Mutations in a minibinder against a Streptomyces CbrC family protein

Target, a CbrC family protein from Streptomyces (possibly one domain of it): MQSGTAFLCAGSVTGMSEELPGFPYHPDPLATGAVVESSTTCLCCGRARGFIYTGPVYAVEELSNLLCPWCIADGSAAAKYDAHFIGDPIGDDVPLEVVMSVDACTPGFSSWQDPQWFFHCGDGAAFLRAVGMAELAMFPDALQALRSEVAAWGWSAEAMESYLGALDKDSQPTGYLFMCRACGRYMAYADFT

Starting binder, 63 residues: SELEEELERLKRELQEAVDEAHRNRGSMRSMKEIREGYAKYRRVGQLVNMIAFLVMLEEQAEQ

Computed backbone of the complex, before any changes:
């Protein structure tokens, strides 16, 4: 085992970016691509801290790729621009203040249609990643719930099965996987345009 | 054909859903009314999912 001091010396001569904020509802935004390394100066705070949010911004001003994750996390971008990020709440009805808090302080994700966000057990669910059928088959409760939802859209069983079979994490139709932060249940929705 | 009939039905339903969503757009004043507006546009999104996918299948079958 290597000494932790040498490995964990964040003050190495190579320098390190500031540690990204935690996002309870979007725990790994680097892995999802919602936050990327960038030298762009944040329009909200005027600082260039090495990262930029790349997902949708719902505001009157055009803010695409101009906000850093720190200004999303602390709510300052939402306050300054009357901005929000997660789109249409789906799943459980939860208190409005919970929806508004998640919507103001959580980086969203890119999708084919406007994004949706699951709420479950009185809270927002955590967005994990885009998935296709290969990945979603490993989450049978989420797959079964998605199948039931798509069947209820009102088309032939053959069309519905073709849609589900075509789910792909990198092309449409795409699934979007969430997990309830309270009970650990997995949920997914899908889109195509 | 069955696919053409299904597409025609879904396109009619889409027009109806769009018209319904637009009728209520200017009356939203509370968060409850805003949430109800999302639900109407959600149906539009479902219909776009189905129509766009079936159009893609039809195009692939013609190739």
């Amino acid at each position: 085992m290597q000494s932790g001091t040498a490995f964990l010396c964040a003050g190495s001569v190579t320098g390190m970016s500031e540690e990204l904020p935690g996002f309870p509802y979007h725990p790994d935004p680097l892995a999802t691509g919602a936050v990327v390394e960038s030298s762009t100066t944040c329009l909200c705070c005027g600082r260039a801290r090495g990262f930029i949010y790349t997902g949708p911004v719902y505001a009157v001003e055009e803010l695409s790729n101009l906000l850093c994750p720190w200004c999303i996390a602390d709510g300052s971008a939402a306050a300054k621009y009357d901005a929000h990020f997660i789109g249409d709440p789906i799943g459980d009805d939860v208190p409005l203040e919970v929806v508004m808090s998640v919507d103001a302080c959580t980086p969203g994700f890119s999708s084919w249609q406007d994004p949706q966000w699951f709420f479950h057990c009185g809270d927002g669910a955590a967005f994990l990643r885009a998935v296709g059928m290969a990945e979603l088959a490993m989450f049978p409760d989420a797959l079964q719930a998605l199948r039931s939802e798509v069947a209820a859209w009102g088309w032939s069983a053959e069309a519905m099965e073709s849609y589900l079979g075509a789910l792909d994490k990198d092309s449409q139709p795409t699934g979007y996987l969430f997990m309830c932060r309270a009970c650990g249940r997995y949920m997914a929705y899908a889109d195509f345009t | 054909s069955e696919l053409e009939e299904e597409l025609e039905r879904l396109k009619r339903e889409l027009q109806e859903a769009v018209d319904e969503a637009h009728r209520n757009r200017g009356s939203m004043r509370s968060m409850k009314e805003i949430r109800e507006g999302y639900a109407k546009y959600r149906r539009v999104g479902q219909l776009v999912n189905m129509i766009a996918f079936l159009v893609m299948l039809e195009e692939q079958a013609e190739q």

The site ran from a stretch of the target around Asp88, Pro89 and Leu96 to an aromatic patch formed by Trp153, Trp155, Tyr163 and Phe192. The binder laid its second helix across both, while its first helix touched the loop around target Trp155. All structures and outcomes here were computed, and none was tested experimentally. Each round mutated the best design so far, called the parent.

Round 1 combined M31V and L54F in the second helix and was predicted to diminish binding. Val31 still met target Leu96, and Phe54 kept target Trp155 while adding Ala159. However, binder Glu6 left the target's Trp155 loop and binder Phe53 lost target Ala166, so the larger ring may have displaced its neighbours.

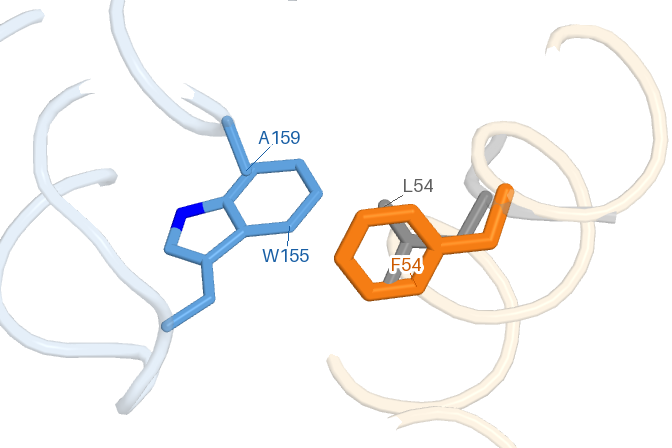
L54F beside target Trp155 and Ala159, with the old side chain gray, the new one orange and target residues blue. These views use one predicted model apiece and draw its polar contacts as dashes; a bond that most other predictions lack is treated as absent in the text.

In round 2, F53K and L54I were predicted to diminish binding sharply. The variant could not be placed reliably on the target. Phe53 had nestled among target Trp155, Ser162, Tyr163, Ala166 and Phe192, a largely nonpolar pocket that probably accommodated a charged lysine poorly.

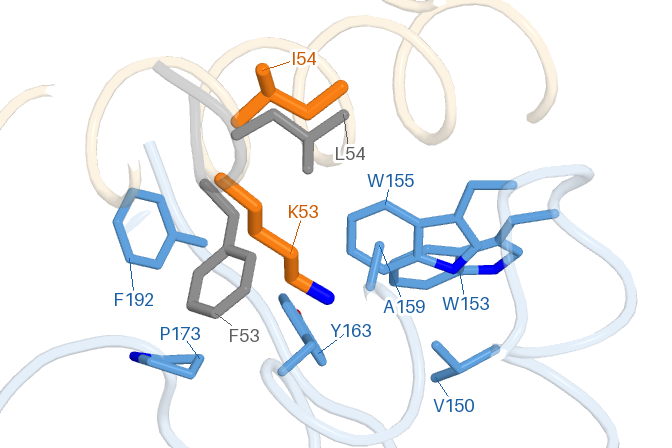
F53K and L54I laid onto the parent's pose, near target Trp153, Trp155, Tyr163 and Phe192.

Round 3, R35G with L54I, left predicted binding about the same, and the parent was retained. Gly35 gave up the arginine's hydrogen bond to the backbone of target Val94, while Ile54 rested on target Trp155 as leucine had. This tolerance of L54I pointed to F53K as the main liability in round 2.

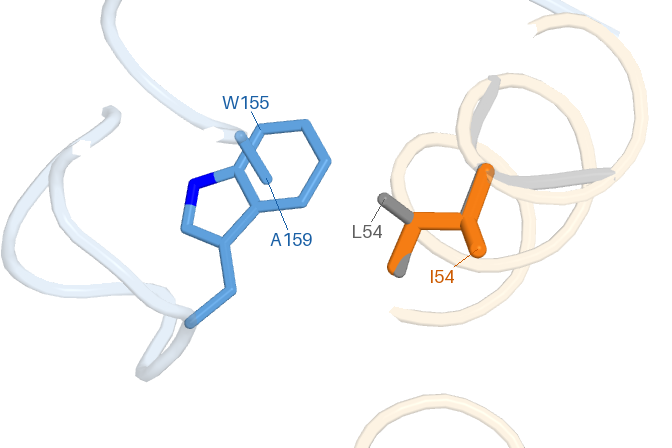
L54I beside target Trp155 and Ala159.

E6S and Y38K, in round 4, were predicted to diminish binding greatly. Ser6 no longer reached target Trp155 or Ser156. Tyr38 had lain against target Asp88 and Pro89, whereas Lys38 met Ile90, and binder Arg43 and Asn49 both lost contact with target Trp153. Either mutation could have loosened the fit.

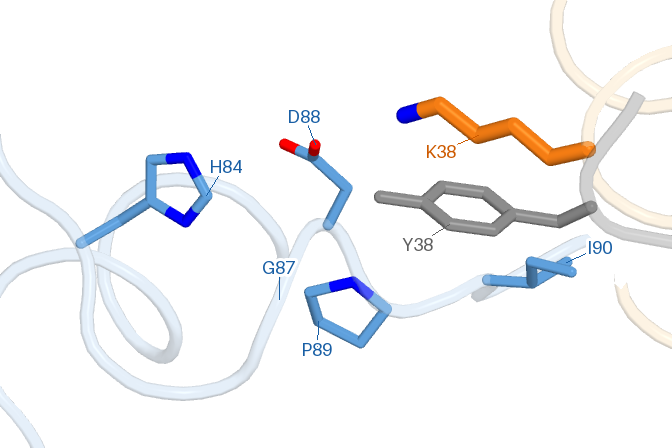
Y38K near target Asp88, Pro89 and Ile90.

Round 5 introduced R42Y and F53L, which were predicted to diminish binding severely. No dependable pose emerged. Arg42 had formed a salt bridge with target Asp88 and a hydrogen bond to the Pro89 backbone. Tyrosine lacked the charge for that bridge, and Leu53 presumably filled less of the aromatic pocket.

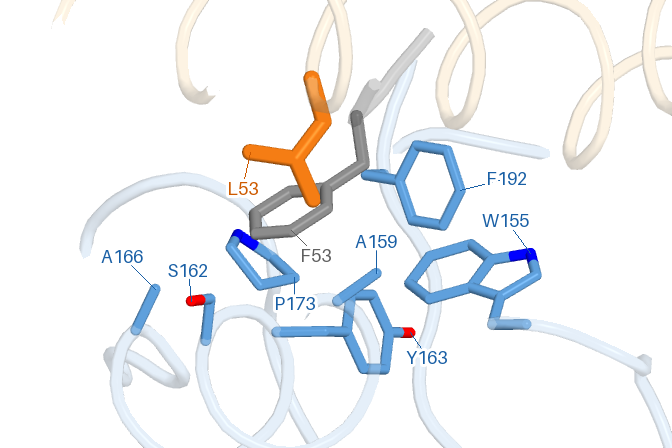
F53L among target Trp155, Tyr163, Ala166 and Phe192.

With R42E and A52V, round 6 was also predicted to diminish binding greatly, and the binder's placement was uncertain. Glu42 would have faced target Asp88 with a like charge, while branched Val52 may have crowded target Phe192 and Thr193, where alanine had fitted.

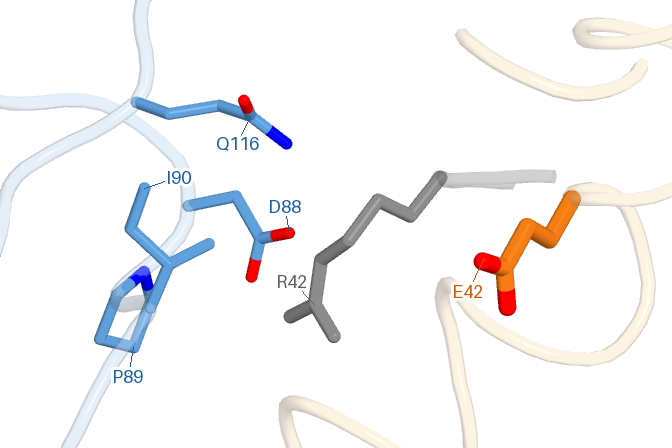
R42E near target Asp88, Pro89, Ile90 and Gln116.

Round 7 paired V18K in the first helix with I34Y in the second and was predicted to boost binding. Neither original residue had touched the target consistently. Lys18 now formed a salt bridge with target Asp114 and leaned on target Tyr58, while Tyr34 covered the target's nonpolar Pro89, Leu96 and Met100. The pose shifted: binder Arg25 reached target His84, Met100 and Asp103, and binder Glu6 and Arg9 released the Trp155 loop. The new charge pairs and packing plausibly outweighed that loss, though neither mutation was tested alone. This variant became the parent.

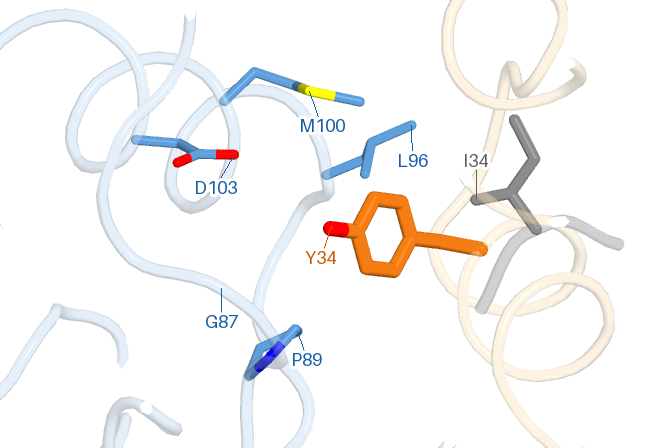
I34Y near target Pro89, Leu96, Met100 and Asp103.

In round 8, R35K, G45V and A52R were predicted to diminish binding strongly. Lys35 preserved a salt bridge with target Asp93 but traded hydrogen bonds to the Pro89 and Asp92 backbones for one to Gly91. Val45 lost the backbone hydrogen bond that glycine had made to target Gln113, and Arg52 kept target Phe192 but not Thr193. Bulk at these small positions may have hindered the helix's close approach.

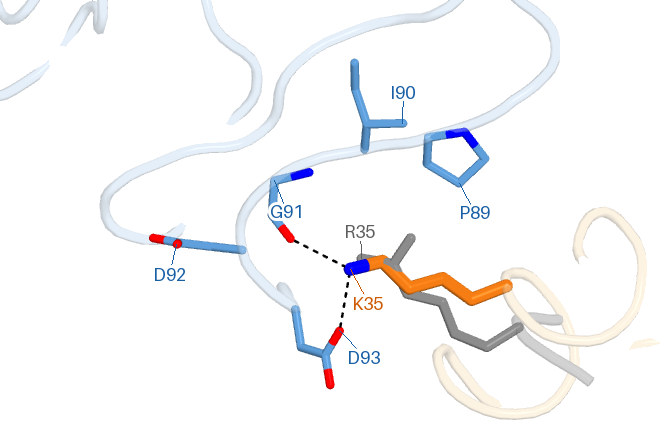
R35K beside target Pro89, Gly91, Asp92 and Asp93.

M31S, R42Q and A52D made up round 9 and were predicted to diminish binding sharply. Without a trustworthy pose, only the parent's contacts offered clues. Ser31 would have had little to pack against target Pro89, Leu96 and Val99, Gln42 could not form a salt bridge with target Asp88, and Asp52 would have put a charge beside target Phe192.

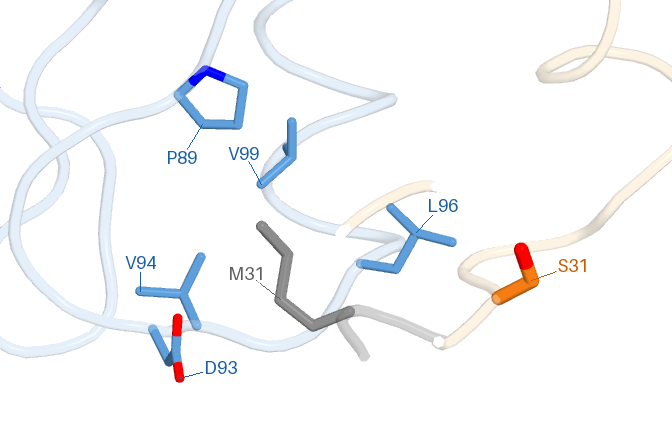
M31S laid onto the parent's pose, near target Pro89, Leu96 and Val99.

Round 10 brought K11R, A52W and L57Y, together predicted to diminish binding greatly. The complex was again poorly defined. Lys11 and Leu57 had only grazed target Thr193 and Ser162, respectively, so the large tryptophan at the snug position 52 was the likeliest, though unproven, cause.

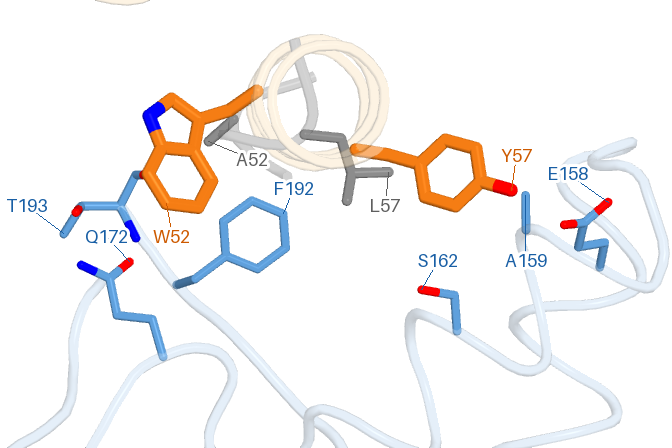
A52W and L57Y near target Ser162, Phe192 and Thr193.

For round 11, R25V, R42H and F53I were predicted to diminish binding severely. Val25 kept target His84 but lost Met100 and the salt bridge to Asp103. His42 made a hydrogen bond to target Asp88 in place of a salt bridge, and Ile53 stayed in the pocket without reaching target Ser162. All three losses may have contributed.

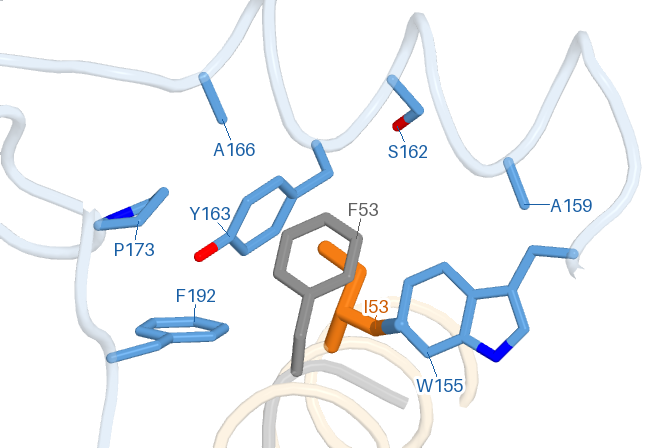
F53I among target Trp155, Ser162, Tyr163 and Phe192.

Round 12, R35D with Q46E, was predicted to diminish binding strongly. Asp35 lost the arginine's hydrogen bonds and its salt bridge to target Asp93, merely brushing Pro89. Glu46 still lay on target Trp153 but sat close to target Glu149, suggesting repulsion. Further along the helix, binder Val48 and Ala52 lost target Thr193.

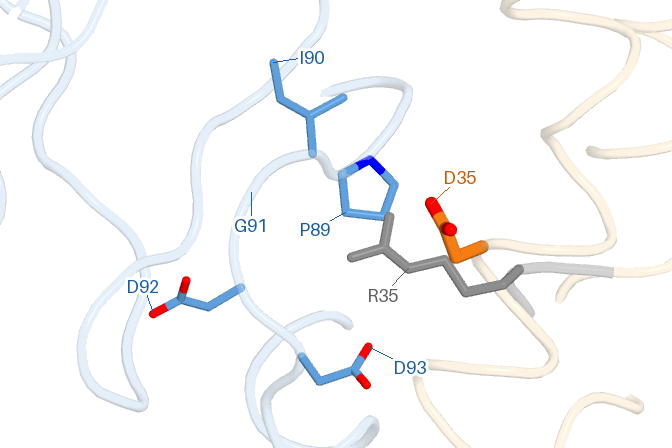
R35D beside target Pro89, Asp92 and Asp93.

In round 13, Y38N, M50L and A52V were predicted to diminish binding greatly, leaving no reliable pose. Tyr38 had only skimmed target Asp88 in this parent, whereas Met50 had spanned target Trp153 and Trp155. Branched Leu50 may have fitted those rings less well, and Val52 may again have been too large.

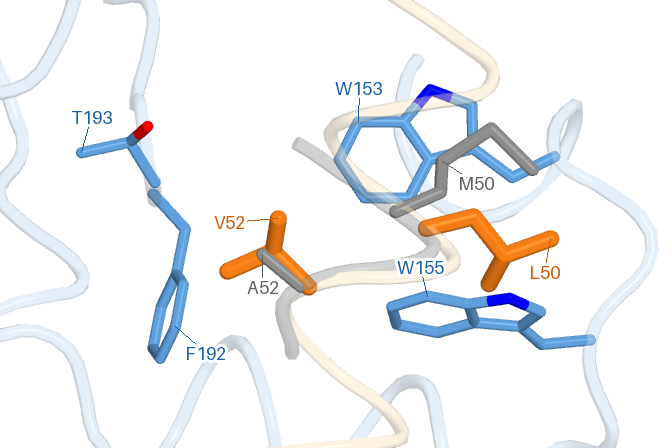
A52V and M50L laid onto the parent's pose, near target Trp153, Trp155, Phe192 and Thr193.

R35K and M56L, in round 14, were predicted to diminish binding. Lys35 made a hydrogen bond to the backbone of target Gly91 but lost the arginine's links to Pro89, Asp92 and Asp93. Leu56 touched target Phe192 as methionine had. The contacts did not settle which mutation was responsible.

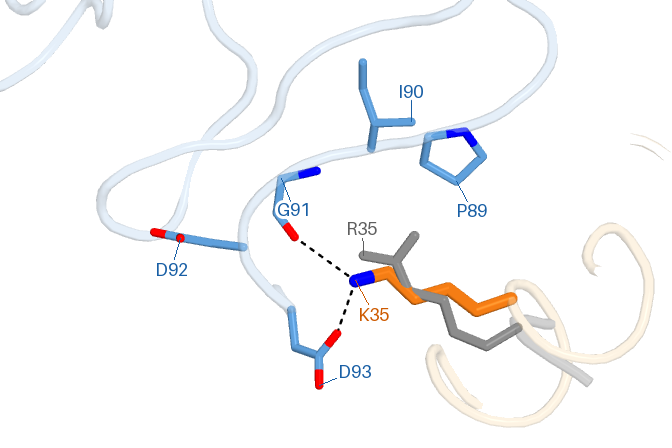
R35K near target Pro89, Gly91, Asp92 and Asp93.

Round 15 combined R35D, Y38F and Q46R and was predicted to boost binding, so all three were kept. Asp35 again only brushed target Pro89, Phe38 settled against target Asp88 more fully than tyrosine had, and Arg46, like glutamine, lay on target Trp153. Binder Leu14 gained target Gln113 and binder His22 gained target Tyr58 and Gly87, although binder Lys18, Arg25 and Met31 lost target Tyr58, Met100 and Leu96, respectively. Because round 12 shared R35D, the difference lay at positions 38 and 46. A positive residue plausibly suited the surroundings of target Glu149 better than a negative one, although no salt bridge appeared there.

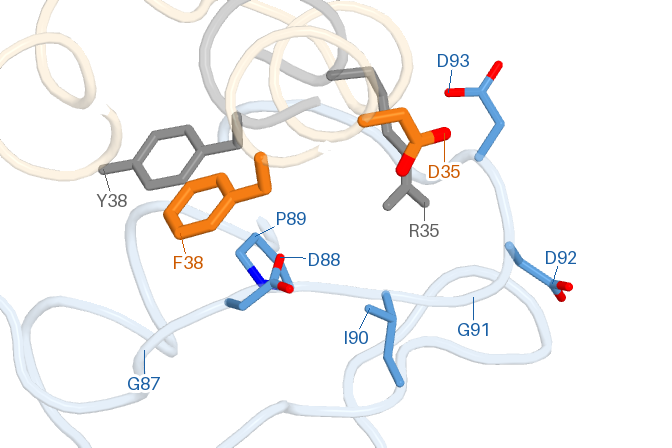
R35D and Y38F near target Asp88, Pro89, Asp92 and Asp93.

The best design came from round 15 and carried V18K, I34Y, R35D, Y38F and Q46R, which together were predicted to boost binding greatly over the start.

Final binder: SELEEELERLKRELQEAKDEAHRNRGSMRSMKEYDEGFAKYRRVGRLVNMIAFLVMLEEQAEQ

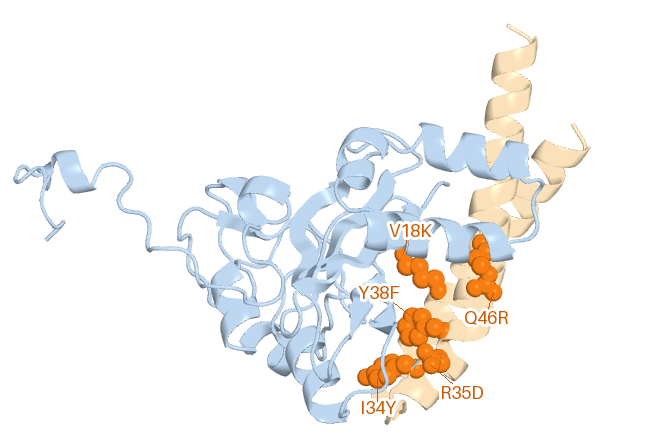
The final complex, with the target pale blue, the binder pale orange and side chains that differ from the start as orange spheres.

Overall, the predictions favored a second helix that met the target's aromatic patch with Phe53 in the pocket, flexible Met50 across the tryptophans, Asn49 hydrogen bonded to target Tyr163 and the Phe192 backbone, and small residues at 45 and 52. Toward the other end, they favored binder Met31, Tyr34 and Phe38 packing around target Asp88, Pro89 and Leu96. Positive binder residues at 18, 25 and 42 paired with target Asp114, Asp103 and Asp88, respectively, and arginine was accommodated at 46 but dispensable at 35.

The predictions disfavored replacing binder Phe53 or Arg42, enlarging binder Ala52, or placing an acid at position 46 near target Glu149. Each of these preferences was inferred from mutations made in combination.